The starting design was a nanobody that sat against a strand and a helix of 2-C-methyl-D-erythritol 4-phosphate cytidylyltransferase from an unclassified Paraburkholderia.

Target sequence: MTRRLFALIPCAGTGSRSGSALPKQYRTLAGRALLHYTLAAFDALSEFAQTLVVISPDDPHFDARRFSGLRFAVSRCGGASRQASVLTGLMQLVEFGATDADWVLVHDAAR

Starting binder: DVQLQASGGGSVQAGGSLRLSCVASQNIFDNGITGWYRQVPGSQRERVALISEGNSNYAGSVEGRFTISRDNAKNSIYLQMNNLKPEDSAVYYCRARSSSTYWGQGTQVTVSS

Predicted complex (target, then binder):
Amino acid sequence: MTRRLFALIPCAGTGSRSGSALPKQYRTLAGRALLHYTLAAFDALSEFAQTLVVISPDDPHFDARRFSGLRFAVSRCGGASRQASVLTGLMQLVEFGATDADWVLVHDAAR
Amino acid sequence: DVQLQASGGGSVQAGGSLRLSCVASQNIFDNGITGWYRQVPGSQRERVALISEGNSNYAGSVEGRFTISRDNAKNSIYLQMNNLKPEDSAVYYCRARSSSTYWGQGTQVTVSS
């Protein structure tokens, strides 16, 4: 009944490693980064104990000031694939108190 | 190699306050998940407070009483502990995780009733 919810947002996709195009999660819609809307959705839900954004270790675009006031943590543990980033992110949620009894919702940053 | 030096522990009466400090030999607190864990003899280390580039995360037992902070210019993290209780007595360890995991040596906190 009191099972906790955690959100995991993998953001270490192919575009975040390149010096070329801005990754889609950082592109703007109505003056906000797309990632902002995803974070705001989880922040509005008190049932979530922790939201974790996983970015690549060298992501040059992430700026926490764009998301101030929202509840989330950031880990630079992203891998070469979405699956690698999800796996690593799940392991790090254990440090925020997640157990085998809890639920993790994996949600893309720009959907 | 990175060394973490924890300090600020001591003995206080219940209801008192302490401020822990952890100084790193290099700039490692900027963009990782770092923070404080504690351990009583015979138990595993448990999370107390974590800080990242986002916001801070606290164990339920300390939320509202403890505040983690970071000063990247001083390569330091801090734990302000208010309204201390006897169950807060433990060795407190700072931890930094980047490509590797680093632990401080610990600092003892003892809260008497």
């Amino acid at each position: 009944m009191t099972r906790r919810l955690f959100a995991l947002i993998p953001c270490a996709g192919t575009g975040s490693r390149s010096g070329s195009a801005l990754p889609k999660q950082y592109r703007t819609l109505a003056g906000r980064a797309l990632l902002h809307y995803t974070l705001a959705a989880f922040d509005a839900l008190s049932e979530f104990a922790q939201t974790l954004v996983v970015i690549s270790p060298d992501d040059p675009h992430f700026d926490a000031r764009r998301f101030s006031g929202l509840r989330f943590a950031v880990s630079r543990c992203g891998g070469a694939s979405r699956q690698a980033s999800v796996l690593t992110g799940l392991m790090q949620l254990v440090e925020f108190g997640a157990t085998d009894a809890d639920w993790v919702l994996v949600h893309d940053a720009a959907r | 190699d990175v060394q973490l030096q924890a300090s600020g522990g001591g003995s206080v009466q219940a209801g008192g306050s302490l401020r822990l400090s952890c100084v790193a030999s290099q700039n490692i607190f900027d963009n990782g998940i770092t923070g404080w864990y504690r351990q009583v003899p015979g138990s595993q280390r448990e999370r107390v407070a974590l800080i990242s580039e986002g916001n801070s995360n606290y164990a339920g037992s300390v939320e509202g009483r403890f505040t983690i902070s970071r000063d990247n210019a001083k390569n330091s993290i801090y734990l302000q502990m208010n309204n201390l209780k006897p169950e807060d007595s433990a060795v407190y360890y700072c931890r930094a995780r980047s490509s590797s995991t680093y632990w401080g040596q610990g600092t003892q906190v003892t809260v008497s009733s």

All structures and binding effects were computed, and none was tested experimentally. Numbering runs sequentially along each chain.

The binder's CDR1 and CDR2 loops lay along target residues Arg71 to Arg76. Binder Ile33, Leu50 and Asn57 gathered around target Phe96, while Arg95 and Arg97 in CDR3 formed salt bridges with target Glu95.

## Variant 1

The substitutions were p.Asn55Lys and p.Arg97Lys. Binder Asn55 had hydrogen-bonded to the backbone of target Phe72, and Arg97 had paired with target Glu95. The predicted result was poorer binding, so the starting design stayed. No reliable pose emerged to explain the loss.

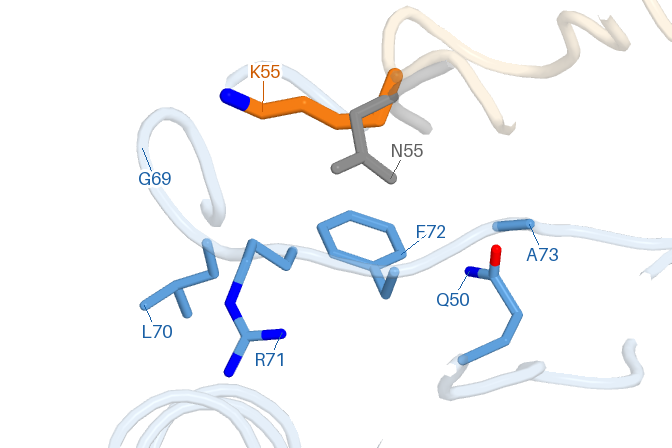
Binder p.Asn55Lys overlaid on the earlier pose near target Arg71 and Phe72, with the old side chain gray, the new orange and target residues blue. In every panel, a dashed line is a polar contact in that particular model; only those that persist from model to model count as bonds in the text.

## Variant 2

This variant combined p.Gly32Asn and p.Arg95Lys. Binder Gly32 had lacked a steady contact, and Arg95 had paired with target Glu95. The pair made the modelled binder far stickier, and it became the best design so far. Asn32 hydrogen-bonded to the backbone of target Val74 and Arg76, binder Asn31 gained a backbone bond to the latter, and Lys95 kept the salt bridge. Strand-like pairing probably helped, although neither substitution was tested alone.

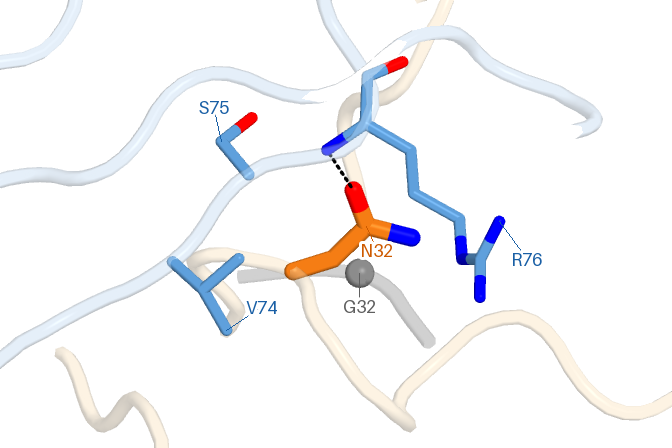
Binder p.Gly32Asn beside target Val74, Ser75 and Arg76.

## Variant 3

Next came p.Asn31Leu and p.Ser99Asp. Binder Asn31 had touched target Phe62 and Val74 and hydrogen-bonded to target Arg76, while Ser99 had rested on target Pro57. Predicted binding worsened, and both were dropped. The pose shifted: Leu31 only grazed target Arg76, Asp99 had no steady partner, and binder Asn32 lost its bonds. Disrupted CDR1 pairing was a likely cause.

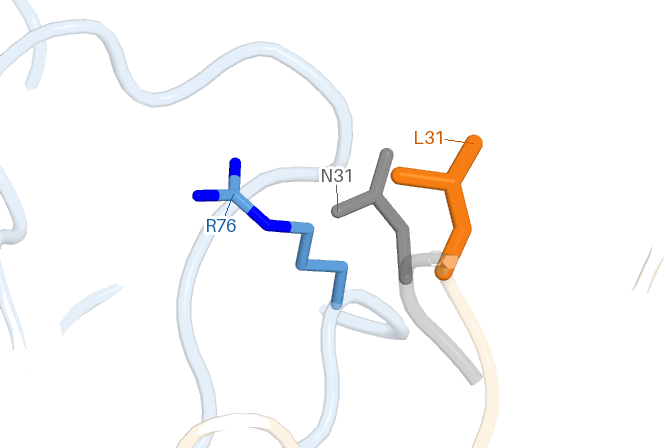
Binder p.Asn31Leu near target Arg76, with the old binder overlaid on the new pose.

## Variant 4

CDR2 received p.Gly54Asn and p.Asn55Ala. Binder Gly54 had made no lasting contact, and Asn55 had hydrogen-bonded to target Gln50. Together they improved predicted affinity, giving a new best design so far. Asn54 bonded to the backbone of target Leu70, Ala55 nestled against target Ala73 and Phe96, and binder Ser56 took over bonding to target Gln50. A small nonpolar side chain plausibly suited this hydrophobic patch.

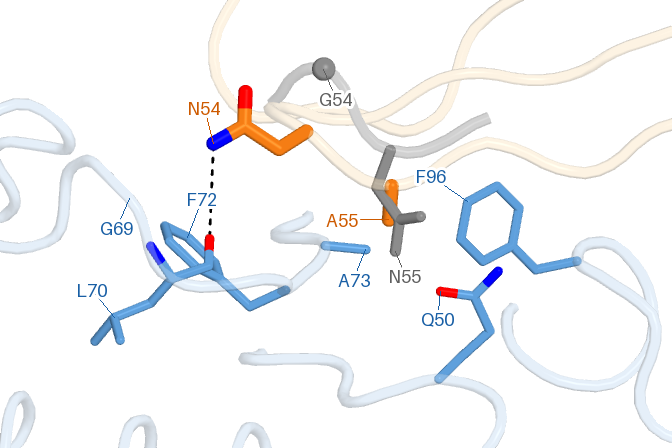
Binder p.Gly54Asn and p.Asn55Ala among target Gln50, Leu70, Ala73 and Phe96.

## Variant 5

The substitutions were p.Ile51Ser and p.Glu53Met. Binder Ile51 had brushed target Phe96, and Glu53 had lain against target Phe72 and Val74. The variant was expected to bind about as strongly and was not kept. Met53 additionally reached target Ala64 and Ala73, while Ser51 stayed peripheral. The extra contacts brought no evident net benefit.

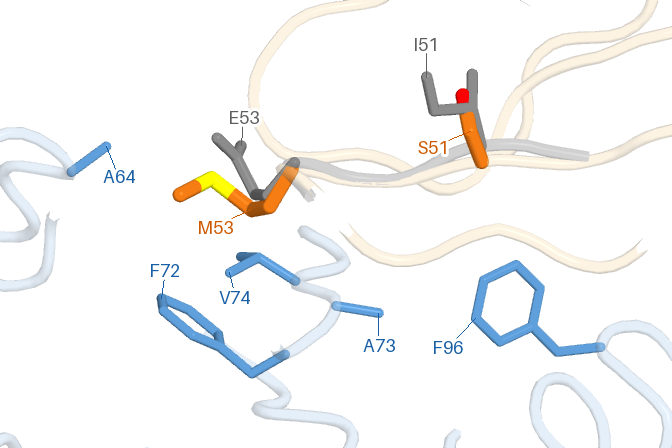
Binder p.Ile51Ser and p.Glu53Met with target Ala64, Phe72, Val74 and Phe96.

## Variant 6

This variant carried p.Ile33Trp and p.Asn57His. Binder Ile33 had contacted target Gln92 and Phe96, and Asn57 had touched the latter and bonded to its backbone. The prediction was much poorer binding, and the pair was discarded. No dependable pose was found. Tryptophan may have been too bulky, but histidine's part remained unknown.

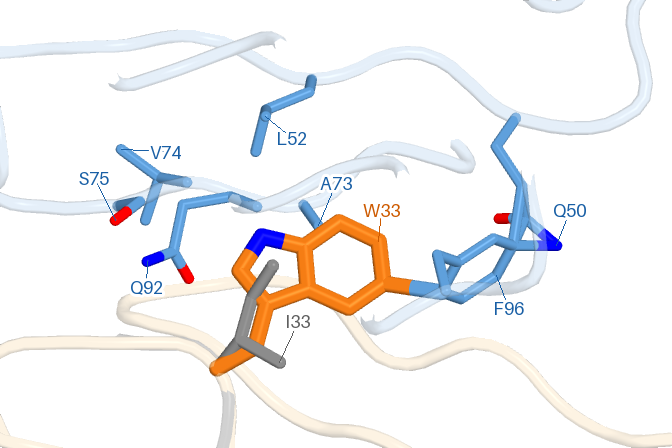
Binder p.Ile33Trp near target Leu52, Gln92 and Phe96.

## Variant 7

CDR3 received p.Ser98Thr and p.Ser99Asn. Both serines had lain at the interface's edge, near target Arg76. The modelled binder was about as sticky as before, and neither was retained. The new residues also made only glancing contacts, which probably explained the tolerance.

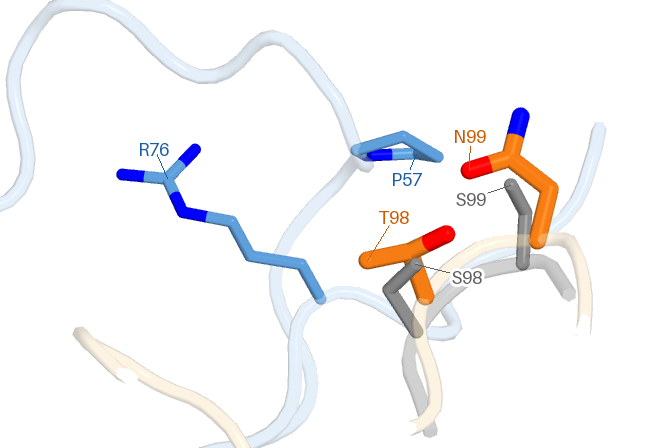
Binder p.Ser98Thr and p.Ser99Asn beside target Pro57 and Arg76.

## Variant 8

Here p.Glu53Tyr accompanied p.Ser98Arg. Binder Glu53 had leaned on target Phe72 and Val74, and Ser98 had skimmed target Arg76, Cys77 and Gln92. Predicted binding held roughly steady, leaving variant 4 in place. Tyr53 met target Ala64 and Phe72, and Arg98 met target Pro57 and Arg76. Binder Asn31 lost its bonds to that arginine, perhaps cancelling any gain.

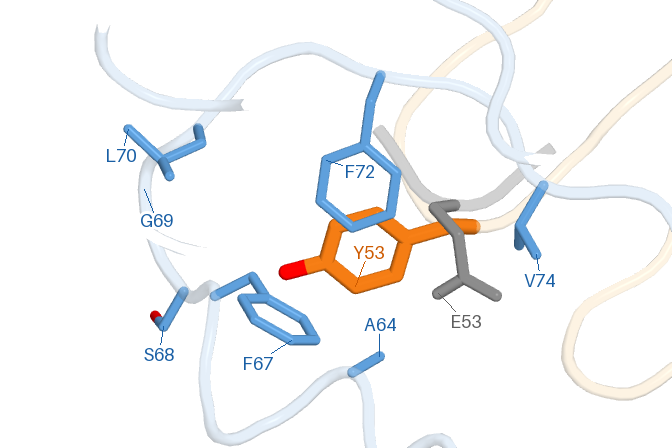
Binder p.Glu53Tyr near target Ala64, Phe72 and Val74.

## Variant 9

The substitutions p.Asn32Gly and p.Asn54Gly restored two starting residues. Binder Asn32 had bonded to the backbone of target Val74 and Arg76, and Asn54 to that of target Leu70. Predicted affinity was severely compromised, so the asparagines stayed. Neither glycine kept these bonds. Glycine can pair through its backbone, but its flexibility probably made the loops harder to hold in place.

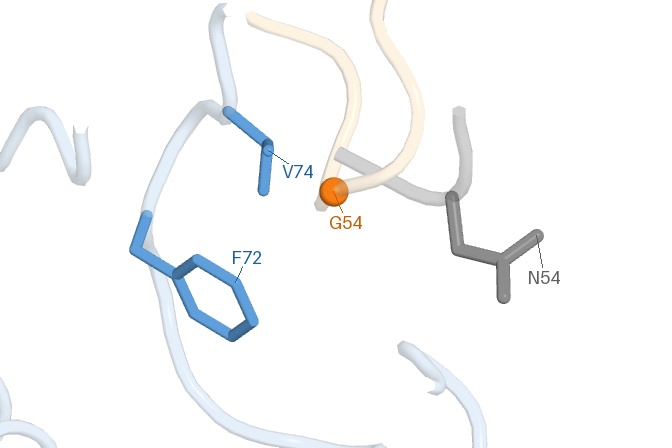
Binder p.Asn54Gly near target Phe72 and Val74, with the old binder overlaid on the new pose.

## Variant 10

This variant combined p.Asn31Phe and p.Arg97Tyr. Binder Asn31 had hydrogen-bonded to target Arg76, while Arg97 by now only brushed target Ser75, Met91, Gln92 and Glu95. It was expected to bind far less strongly and was set aside. Phe31 touched target Phe62, Ala64, Val74 and Arg76 without hydrogen bonding, and Tyr97 met target Cys77 and Gln92. Added packing apparently could not replace the lost bonds.

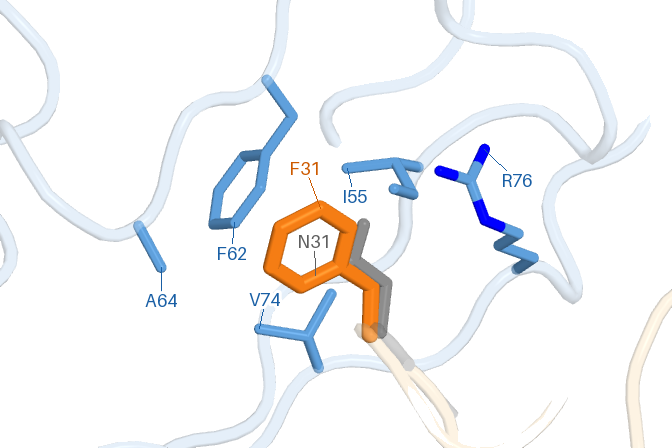
Binder p.Asn31Phe among target Phe62, Ala64, Val74 and Arg76.

## Variant 11

Next came p.Ser52Pro and p.Asn54Leu. Binder Ser52 and Asn54 had bonded to the backbone of target Val74 and Leu70, respectively. The computed result was much poorer binding, and both were rejected. No trustworthy pose emerged, though the new side chains' inability to hydrogen-bond offered a possible reason.

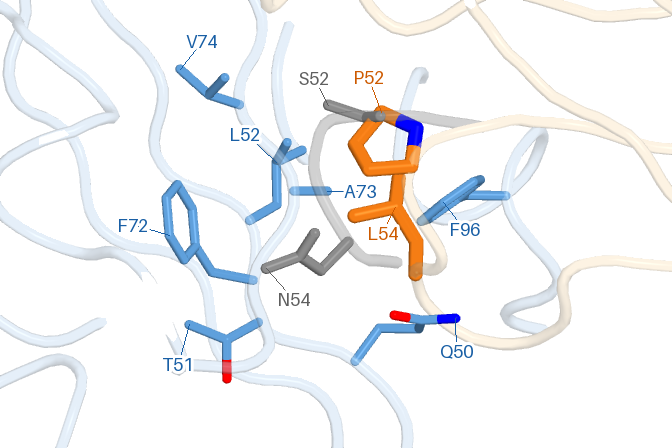
Binder p.Ser52Pro and p.Asn54Leu overlaid on the earlier pose near target Phe72, Ala73 and Val74.

## Variant 12

Here p.Ala55Tyr accompanied p.Ser98Arg. Binder Ala55 had fitted against target Ala73 and Phe96, and Ser98 had grazed target Arg76. The pair left the modelled binder far less sticky and was dropped. Tyr55 lay against target Gln50 instead, Arg98 formed a salt bridge with target Asp58, and binder Asn31's bonding was disturbed. Since Arg98 had been tolerated in variant 8, tyrosine's bulk was the likelier cause.

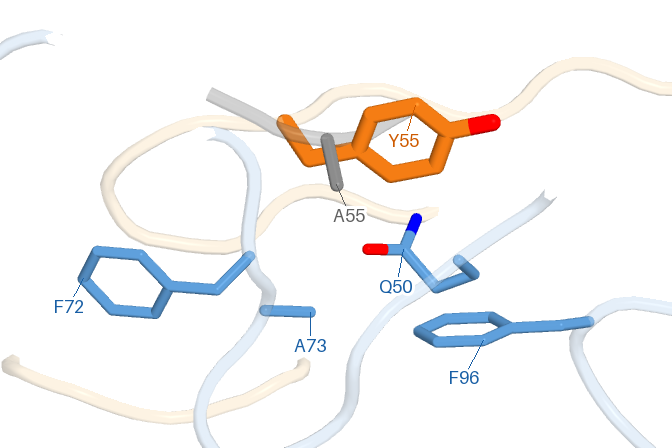
Binder p.Ala55Tyr with target Gln50, Phe72, Ala73 and Phe96.

## Variant 13

This variant joined p.Asn32Val to p.Ala55Tyr. Binder Asn32 had bonded to target Val74 and Arg76, and Ala55 had touched target Ala73 and Phe96. Predicted binding worsened sharply, and neither was kept. Without a reliable pose the cause stayed uncertain, although a second loss with Tyr55 suggested limited room there.

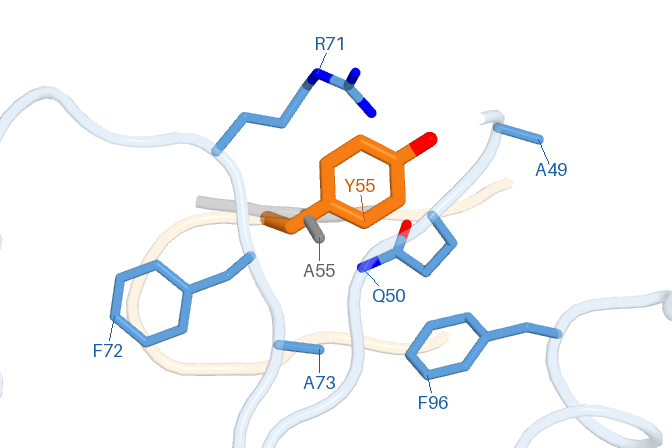
Binder p.Ala55Tyr near target Gln50, Arg71, Ala73 and Phe96.

## Variant 14

CDR3 received p.Lys95Arg and p.Arg97Phe. Binder Lys95 had paired with target Glu95, while Arg97 had only skimmed that residue and its neighbours. Predicted affinity improved, making this the best design so far. Arg95 preserved the salt bridge, Phe97 settled against target Gln92 and Glu95, and binder Ile33 reached target Leu52. The ring may have covered the helix better than a flexible arginine, though the substitutions were not separated.

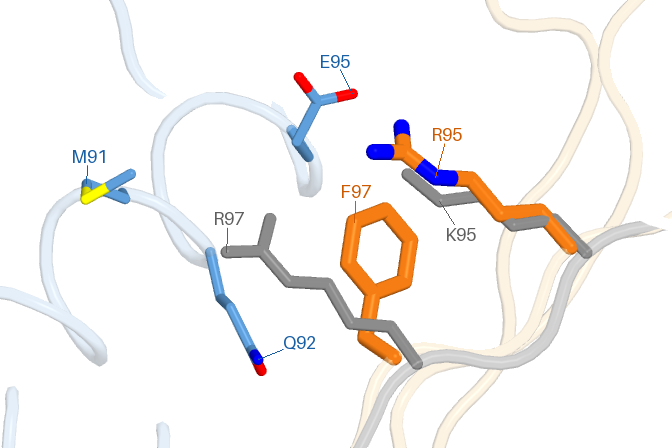
Binder p.Lys95Arg and p.Arg97Phe beside target Met91, Gln92 and Glu95.

## Variant 15

The substitutions were p.Ser52Asn and p.Phe97Glu. Binder Ser52 had contacted target Ala73 and Val74, and Phe97 had covered target Gln92 and Glu95. The variant was expected to bind far less strongly and was discarded. No credible pose was obtained. Crowding at the strand and repulsion from target Glu95 were both plausible.

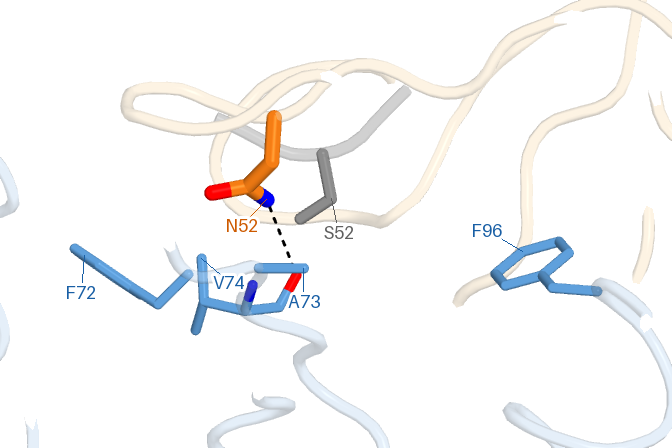
Binder p.Ser52Asn near target Phe72, Ala73, Val74 and Phe96.

## Variant 16

This variant carried p.Asn32Gly and p.Ser99Leu. Binder Asn32 had bonded to target Val74 and Arg76, and Ser99 now also paired with that arginine's backbone. The prediction was much poorer binding, so variant 14 stood. The pose could not be placed with confidence, but a loosened CDR1 would have been consistent with variant 9.

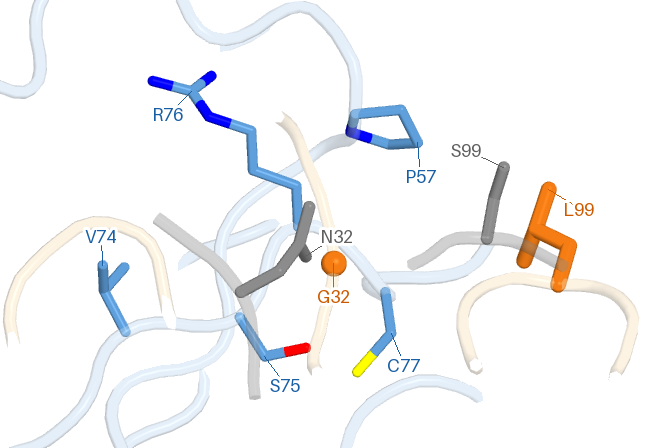
Binder p.Asn32Gly and p.Ser99Leu with target Pro57, Val74 and Arg76.

## Variant 17

Here p.Asn32Gly accompanied p.Ser98Gly. Binder Asn32 had held the backbone of target Val74 and Arg76, whereas Ser98 had made only faint contacts. The modelled binder became far less sticky, and both were dropped. Gly32 merely brushed target Val74, Gly98 stayed marginal, and binder Asn31 lost its backbone bond to target Arg76. Every return to Gly32 had fared badly, implicating that position.

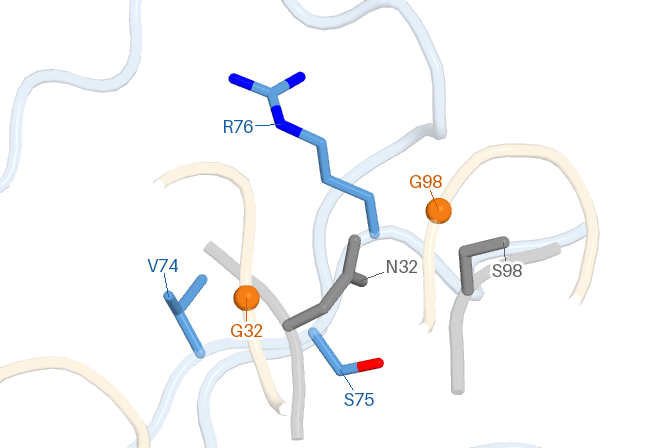
Binder p.Asn32Gly and p.Ser98Gly beside target Val74, Ser75 and Arg76.

## The resulting design

Variant 14 was the best overall, with predicted binding far better than at the start. It carried p.Gly32Asn, p.Gly54Asn, p.Asn55Ala and p.Arg97Phe, position 95 having returned to arginine.

Final binder: DVQLQASGGGSVQAGGSLRLSCVASQNIFDNNITGWYRQVPGSQRERVALISENASNYAGSVEGRFTISRDNAKNSIYLQMNNLKPEDSAVYYCRAFSSSTYWGQGTQVTVSS

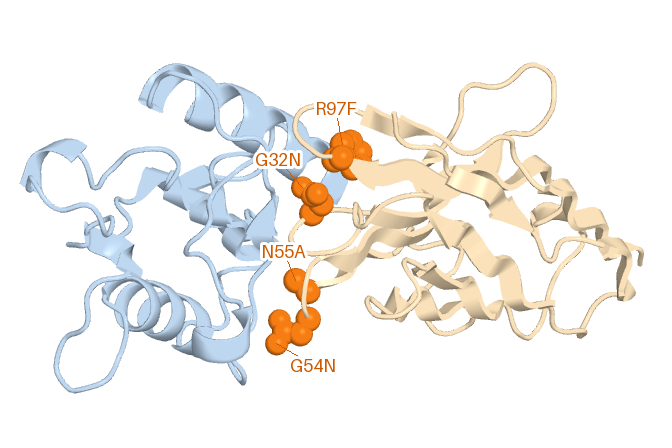
The whole final complex, with the target pale blue, the binder pale orange and side chains differing from the start as orange spheres.

The predictions favored a binder that hydrogen-bonded along the target's backbone from Leu70 to Arg76, using asparagines at binder positions 31, 32 and 54 and a small, polar serine at 52. Binder Ile33, Leu50 and a compact Ala55 supplied nonpolar packing around target Phe96, supported by binder Asn57. At target Glu95, the preferred arrangement was a positive side chain at binder position 95 and phenylalanine at 97. Binder positions 51, 53 and 98 tolerated some change without gain.

Because substitutions came in pairs, the warnings were inferences. The predictions argued most consistently against glycine at binder position 32, hydrophobic replacements at 31 and large side chains at 55, and more tentatively against enlarging 33, replacing serine at 52 or placing an acid at 97.